# A nanobody against a Burkholderiaceae DNA alkylation repair protein

A tryptophan on a helix is the landmark of this site on the target, a DNA alkylation repair protein from Burkholderiaceae. Every structure and outcome here is computed, and no binding was measured.

Target sequence: MNTWKDFVGDLMKIESLRLARDEAVENWGADIPTTLLFGRLGKSVAERFDEYSPEDRAYIFDTIERGMRSKSVDLKTFVATGLLESLYTQARGDDAFLTRMEVHLGSVSRAHLRDWGMWHQS

Starting nanobody: EVQLVESGGGLVQPGRSLTLSCAASGSIFNVLFMGWYRQAPGKQRELVAAIIGGSLFYADSVKGRFTISRDNAKNSIYLQMNSLRPEDTALYYCARVERKNGWKEYWGQGTQVTVSS

Modelled complex:
């Protein structure tokens, strides 16, 4: 997985994420900044987390972790700062949900959010 | 709740300059996105300039002519538009995305820029 377009393409196999992408483009235009698009996808993953089948949820979080393990600095940055930080921001303040979501995070994703949380503590 | 208020639009001749302002009712720190879109009649909305995570973005059609900036003390962002052309005629919107207290998207009402002889 080398490009942000490939990453988004993999996520578009999930219908709710296709709808989220379409809504984001409708609201923000076809030239929507990539980080903003990834943020909107992260928001959608958080909002619909409990609605996914176990298979779809595993696919989504495996895809996220593959993005975080990419050799592409750009893709990793979009996943980290756009998708993951938005996902976490939607989940914090609901400890039960945060606990359920964290079970699905891969190790690189978890490490990023731990480090990011330390920066935004206080 | 944050409100965005644009000002500075108007009718100007080609080659002239305008400065658009967007004042926010709340802090602009820790904002994922703040920027300017425009929409001309019969055209799709276009991203013009933005500040995203501290990086600057400009549409190719405005590079070298437009400059986005911010004034944290006034909770404002600006769009300096130089060497204006008739094709810059559009309704210009200020937009902002926050995620500190959940995901929030804000749009201003827009300010009209008309470039005509």
């Amino acid at each position: 997985m080398n490009t942000w377009k490939d990453f988004v393409g993999d996520l578009m196999k999930i219908e709710s994420l296709r709808l989220a992408r379409d809504e984001a483009v409708e609201n923000w235009g076809a030239d929507i900044p990539t980080t903003l698009l990834f943020g909107r996808l992260g928001k959608s993953v958080a909002e619909r987390f409990d609605e996914y089948s176990p298979e779809d949820r595993a696919y989504i979080f495996d895809t996220i972790e593959r993005g975080m393990r990419s050799k592409s600095v750009d893709l990793k940055t979009f996943v980290a700062t756009g998708l993951l930080e938005s996902l976490y921001t939607q989940a914090r303040g609901d400890d039960a949900f945060l606990t359920r979501m964290e079970v699905h995070l891969g190790s690189v994703s978890r490490a990023h959010l731990r480090d990011w949380g330390m920066w935004h503590q206080s | 709740e944050v409100q965005l208020v644009e000002s500075g639009g108007g009718l100007v001749q080609p080659g002239r300059s305008l400065t658009l302002s967007c004042a926010a009712s709340g802090s602009i720190f820790n904002v994922l996105f703040m920027g300017w879109y425009r929409q001309a009649p019969g055209k799709q909305r276009e991203l013009v300039a933005a500040i995203i995570g501290g990086s600057l973005f400009y549409a190719d059609s405005v590079k070298g002519r437009f400059t986005i900036s911010r004034d944290n003390a006034k909770n404002s962002i600006y769009l300096q538009m130089n060497s204006l052309r008739p094709e810059d005629t559009a309704l210009y919107y200020c937009a902002r995305v926050e995620r500190k207290n959940g995901w929030k998207e804000y749009w201003g009402q827009g300010t009209q820029v008309t470039v005509s002889s």

Numbering runs sequentially along each chain, not by an antibody scheme. Residues belong to the nanobody unless marked as the target's. Each design is compared with its parent, the best design so far.

## CDR3 and the neighbouring loops

What do R96->M, V97->F and W103->L do in CDR3?

Result: They are predicted to be very harmful, leaving no reliable pose. In the parent, R96 grazes target W28, V97 rests against target W28 and L36, and W103 spans target L36, G39, R40, K43 and S86. Crowding at 97 or lost coverage at 103 could be responsible.

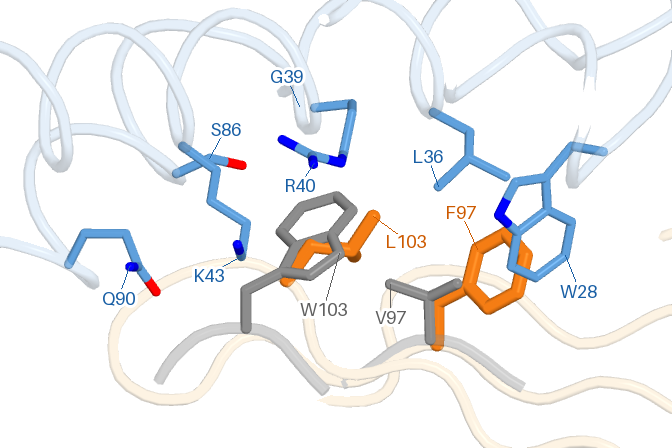
W103->L and V97->F on the parent's pose near target W28 and L36, with old side chains gray, new ones orange and target residues blue. Each close-up shows one of several predicted models, with close polar atoms joined by dashes; some don't hold up in repeat predictions, and the text doesn't count them.

What about W103->S alone?

Result: Binding is predicted to be much weaker, and the nanobody cannot be placed with confidence. Serine is probably too small to cover the helical surface under the tryptophan.

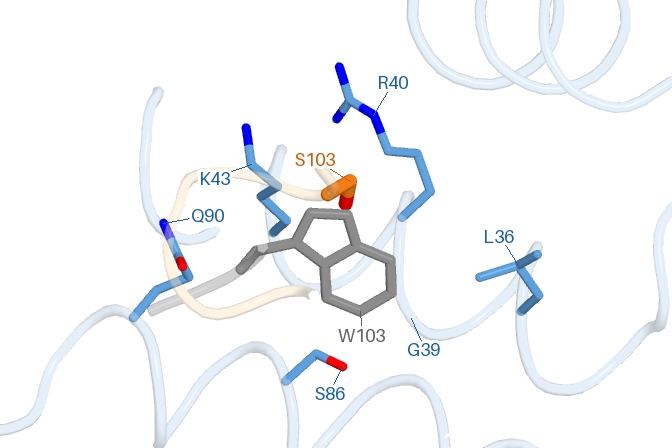
W103->S on the parent's pose, near target L36 and R40.

How does W103->N fare?

Result: It is far inferior by the score, with an uncertain pose. A small polar amide seems a poor substitute for a broad ring against target L36 and G39.

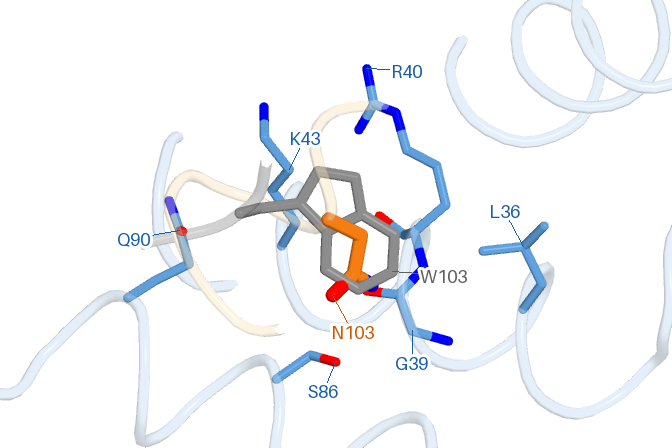
W103->N on the parent's pose, near target G39 and K43.

What follows from L32->Y, R99->I and E105->D?

Result: They are predicted to impair binding greatly, and no dependable pose emerges. In the parent, L32 of CDR1 touches target L36, while in CDR3, R99 forms a salt bridge with target E85 and E105 hydrogen-bonds to target W28. Isoleucine cannot form that bridge, and aspartate may fall short.

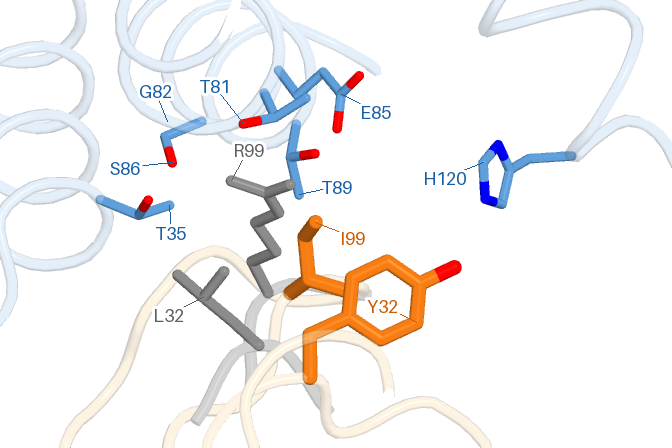
R99->I and L32->Y on the parent's pose, near target E85 and T35.

How do L32->I and I52->E compare with the parent?

Result: The pair is predicted to be harmful, with an uncertain pose. I52 of CDR2 lies against target P33 and T35, where burying a charge may be costly, though L32->I could contribute.

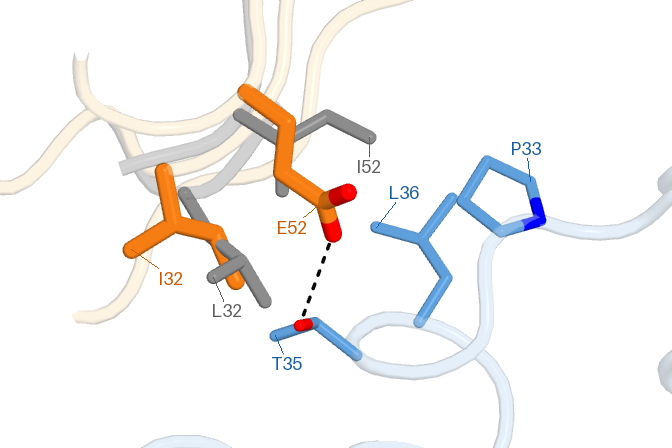
I52->E and L32->I beside target P33, T35 and L36.

What happens with M34->L, E98->D and W103->Y?

Result: This design is predicted to bind much more weakly and has no trustworthy pose. Neither M34 in CDR1 nor E98 in CDR3 steadily touches the target, so suspicion falls on the smaller ring at 103, although loop shape may also change.

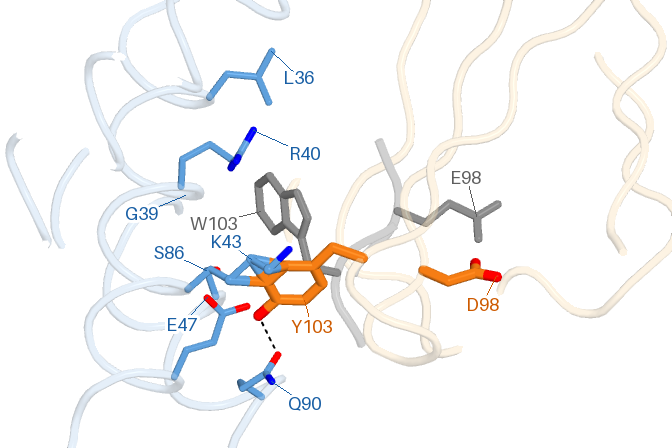
W103->Y and E98->D with target R40, K43 and E47.

And L32->R, R99->S and E105->R?

Result: The combination is predicted to be very harmful, leaving the pose unresolved. Serine cannot pair charges with target E85, and arginine at 105 may repel target R40.

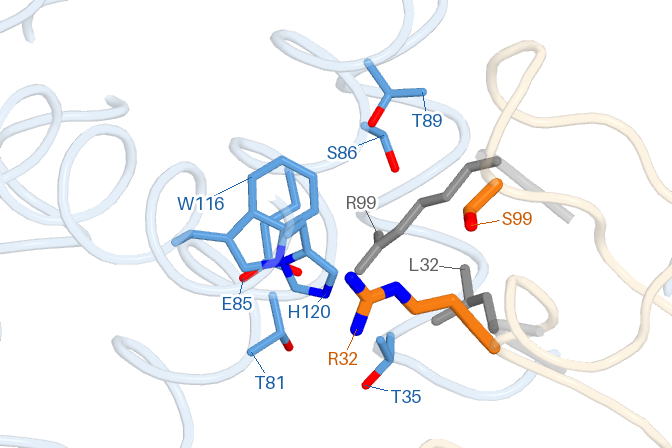
R99->S and L32->R on the parent's pose, near target E85 and T35.

## Around target P33 and W28

What does I52->L do?

Result: It is predicted to improve binding and is carried forward. Leucine touches the same target residues, P33 and T35, perhaps fitting them better. Elsewhere, the R99 backbone gains a hydrogen bond to target T89, while W103 loses its packing against target S86.

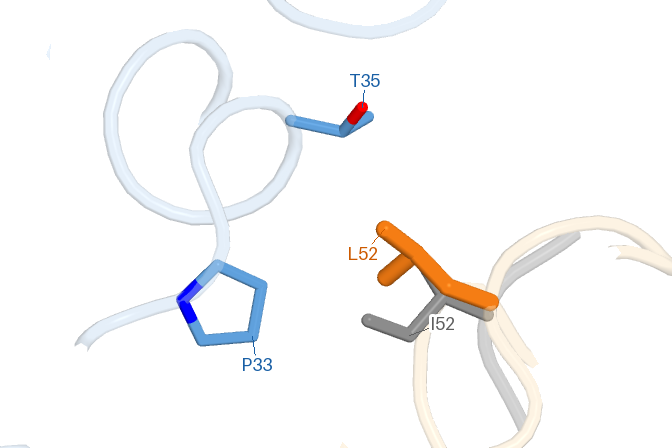
I52->L beside target P33 and T35.

How does E105->Q fare?

Result: It is far inferior by the score, with no reliable pose. In this parent, E105 hydrogen-bonds to target W28 and forms a salt bridge with target R40. Glutamine is similar in size but neutral, suggesting that the charge matters.

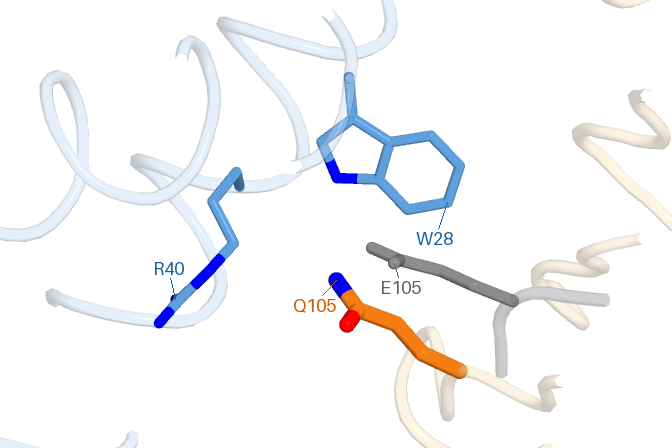
E105->Q beside target W28 and R40.

What comes of L52->I, F57->I and K100->Y?

Result: The design is predicted to bind more tightly and becomes the parent. In CDR2, I52 adds contact with target L36, and I57 meets target P33 where F57 had no steady contact. In CDR3, Y100 lies against target R92, replacing a backbone hydrogen bond, and R99 loses its backbone bond to target T89. Since leucine was favored at 52 alone, the gain probably comes from 57, 100 or the combination.

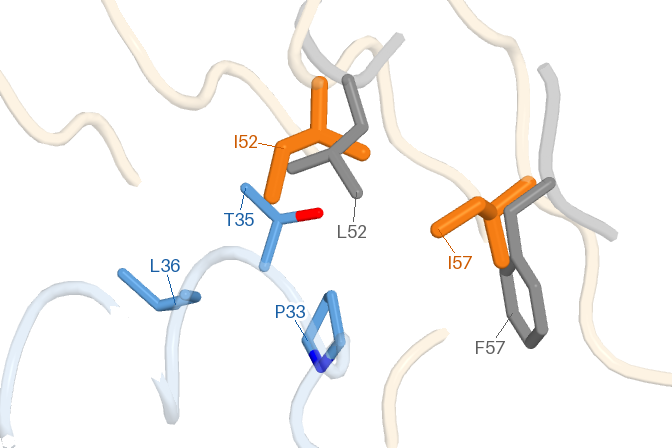
L52->I and F57->I beside target P33, T35 and L36.

What about F33->I, I52->A and R99->Q?

Result: They are predicted to impair binding severely. In CDR1, I33 keeps target P33 and L36 but loses target W28, while A52 only brushes target T35. Q99 still makes hydrogen bonds but lacks the salt bridge to target E85, and E105 loses its hydrogen bond to target W28. Any of these losses could contribute.

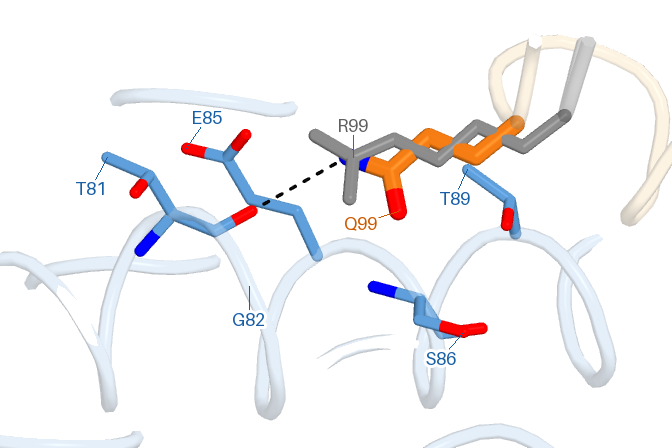
R99->Q among target T81, E85, S86 and T89.

## The face against the target helices

What is the effect of W103->I?

Result: Predicted binding is much weaker. Of the tryptophan's partners, isoleucine keeps only target L36. The pose shifts and framework L47 loses target D31 and P33, suggesting that the large ring helps position the whole nanobody.

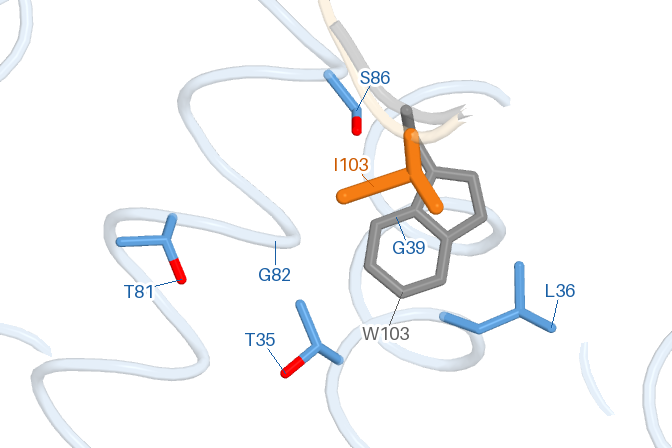
W103->I near target L36, G39 and S86, with the parent laid onto the new pose.

How does the framework substitution A95->F fare?

Result: It is inferior by the score. Both side chains touch target W28, but F33 now loses that residue, I52 loses target L36 and I57 loses target P33. The added bulk appears to displace other contacts.

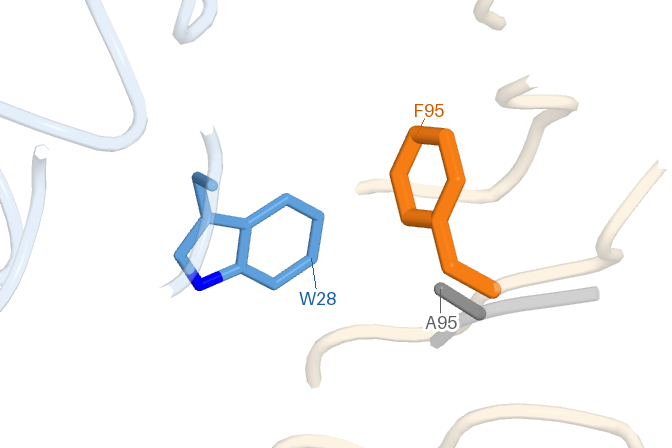
A95->F beside target W28.

What do R99->Y and E105->Y do together?

Result: They are predicted to be very harmful, and the pose is uncertain. Neutral rings cannot reproduce the salt bridges to target E85 and R40, a likely cause.

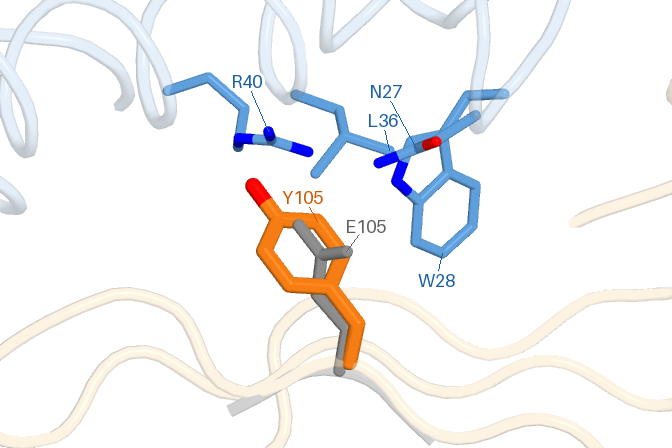
E105->Y on the parent's pose, near target W28 and R40.

And E105->L alone?

Result: It is predicted to impair binding greatly, leaving no dependable pose. Leucine can neither hydrogen-bond to target W28 nor pair with target R40, which again points to the carboxylate.

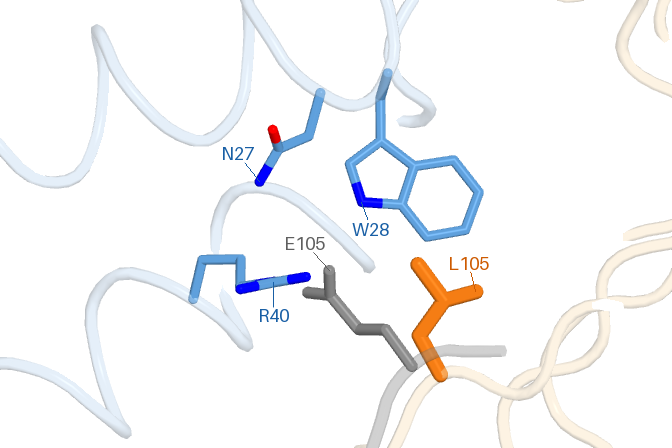
E105->L beside target N27, W28 and R40.

## Across the CDR loops

What follows from N30->S in CDR1 and G53->A in CDR2?

Result: The pair is predicted to be helpful, and both are kept. Position 30 has no steady target contact before or after, A53 newly grazes target T35, and R99 regains its backbone bond to target T89. These small changes do not clearly explain the gain.

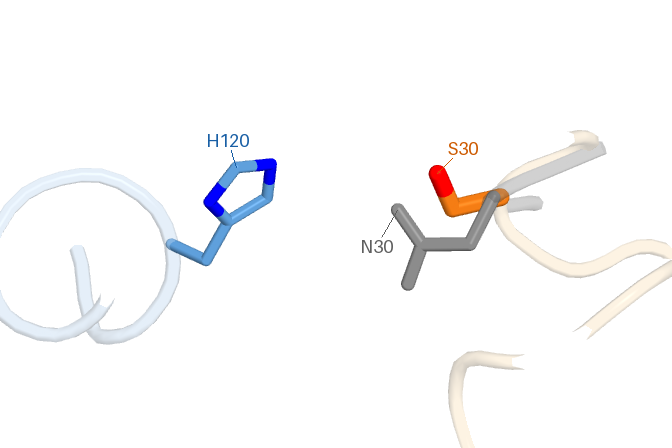
N30->S shown with target H120.

How do I57->L, R99->K and W103->Y fare?

Result: They are far inferior by the score. Yet L57 still touches target P33, K99 keeps the salt bridge to target E85, and Y103 covers much of the old patch. Lysine does lose hydrogen bonds to target G82 and S86, and tyrosine trades packing against target L36 for a bond to its backbone, so exact shape may matter.

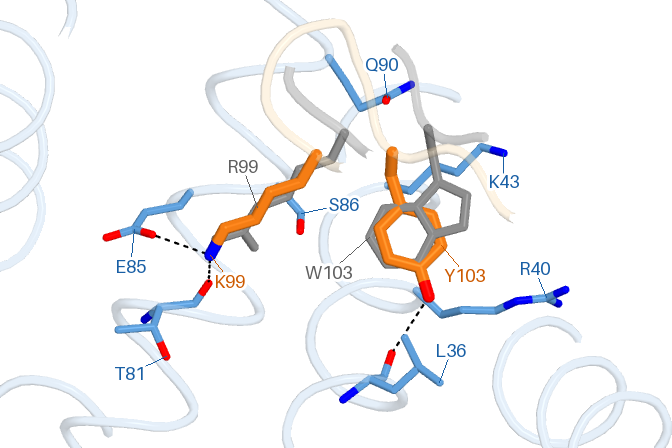
W103->Y and R99->K among target L36, R40, E85 and S86.

What happens with F33->V and G102->Q?

Result: The design is predicted to bind much more weakly. F33 sits against target W28, P33 and L36, whereas valine only skims the tryptophan, and Y37, L47 and I52 also lose contacts. Position 102 in CDR3 is marginal either way, so the missing ring is the likelier cause, though glycine's flexibility may count.

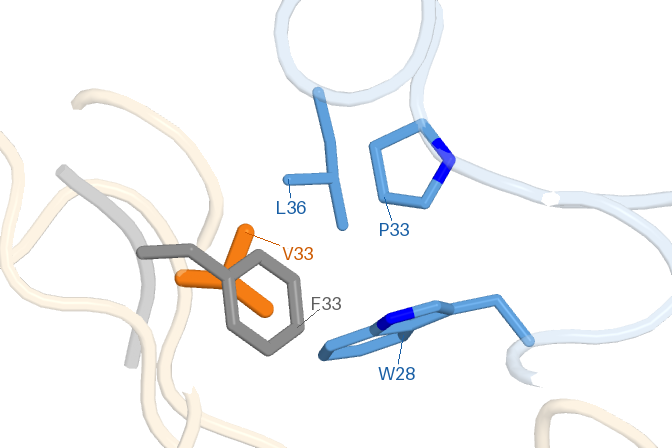
F33->V beside target W28, P33 and L36.

## The whole interface

The best design carries N30->S, G53->A, F57->I and K100->Y. It is far superior to the start by the score, and its interface is confidently predicted.

Final sequence: EVQLVESGGGLVQPGRSLTLSCAASGSIFSVLFMGWYRQAPGKQRELVAAIIAGSLIYADSVKGRFTISRDNAKNSIYLQMNSLRPEDTALYYCARVERYNGWKEYWGQGTQVTVSS

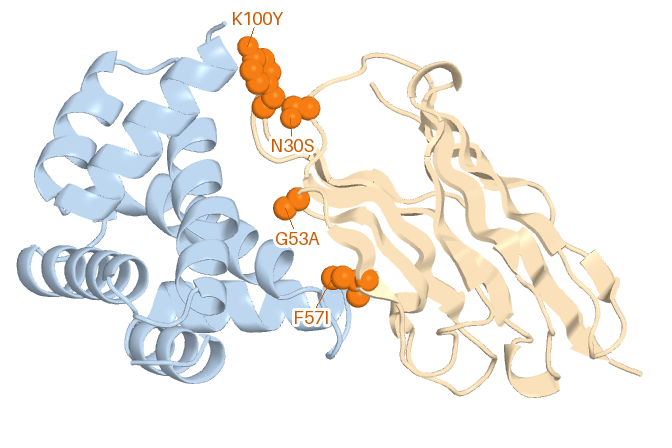
The final complex, with the target pale blue, the nanobody pale orange and side chains that differ from the start as orange spheres.

The predictions favor a binder that surrounds target W28 with F33, Y37, V97, W107 and a small residue at 95. They favor tryptophan at 103 across the helices, arginine at 99 for target E85 and its neighbours, and glutamate at 105 for target W28 and R40. Single substitutions support the choices at 95, 103 and 105, while those at 33 and 99 rest on combinations.

Near target P33, the favored side chains are aliphatic: leucine or isoleucine at 52 and, less certainly, isoleucine at 57. Tyrosine at 100 may add useful packing against target R92. The predictions argue against shrinking the rings at 33 and 103, removing the charges at 99 and 105, adding charge at 52, or adding bulk at 95.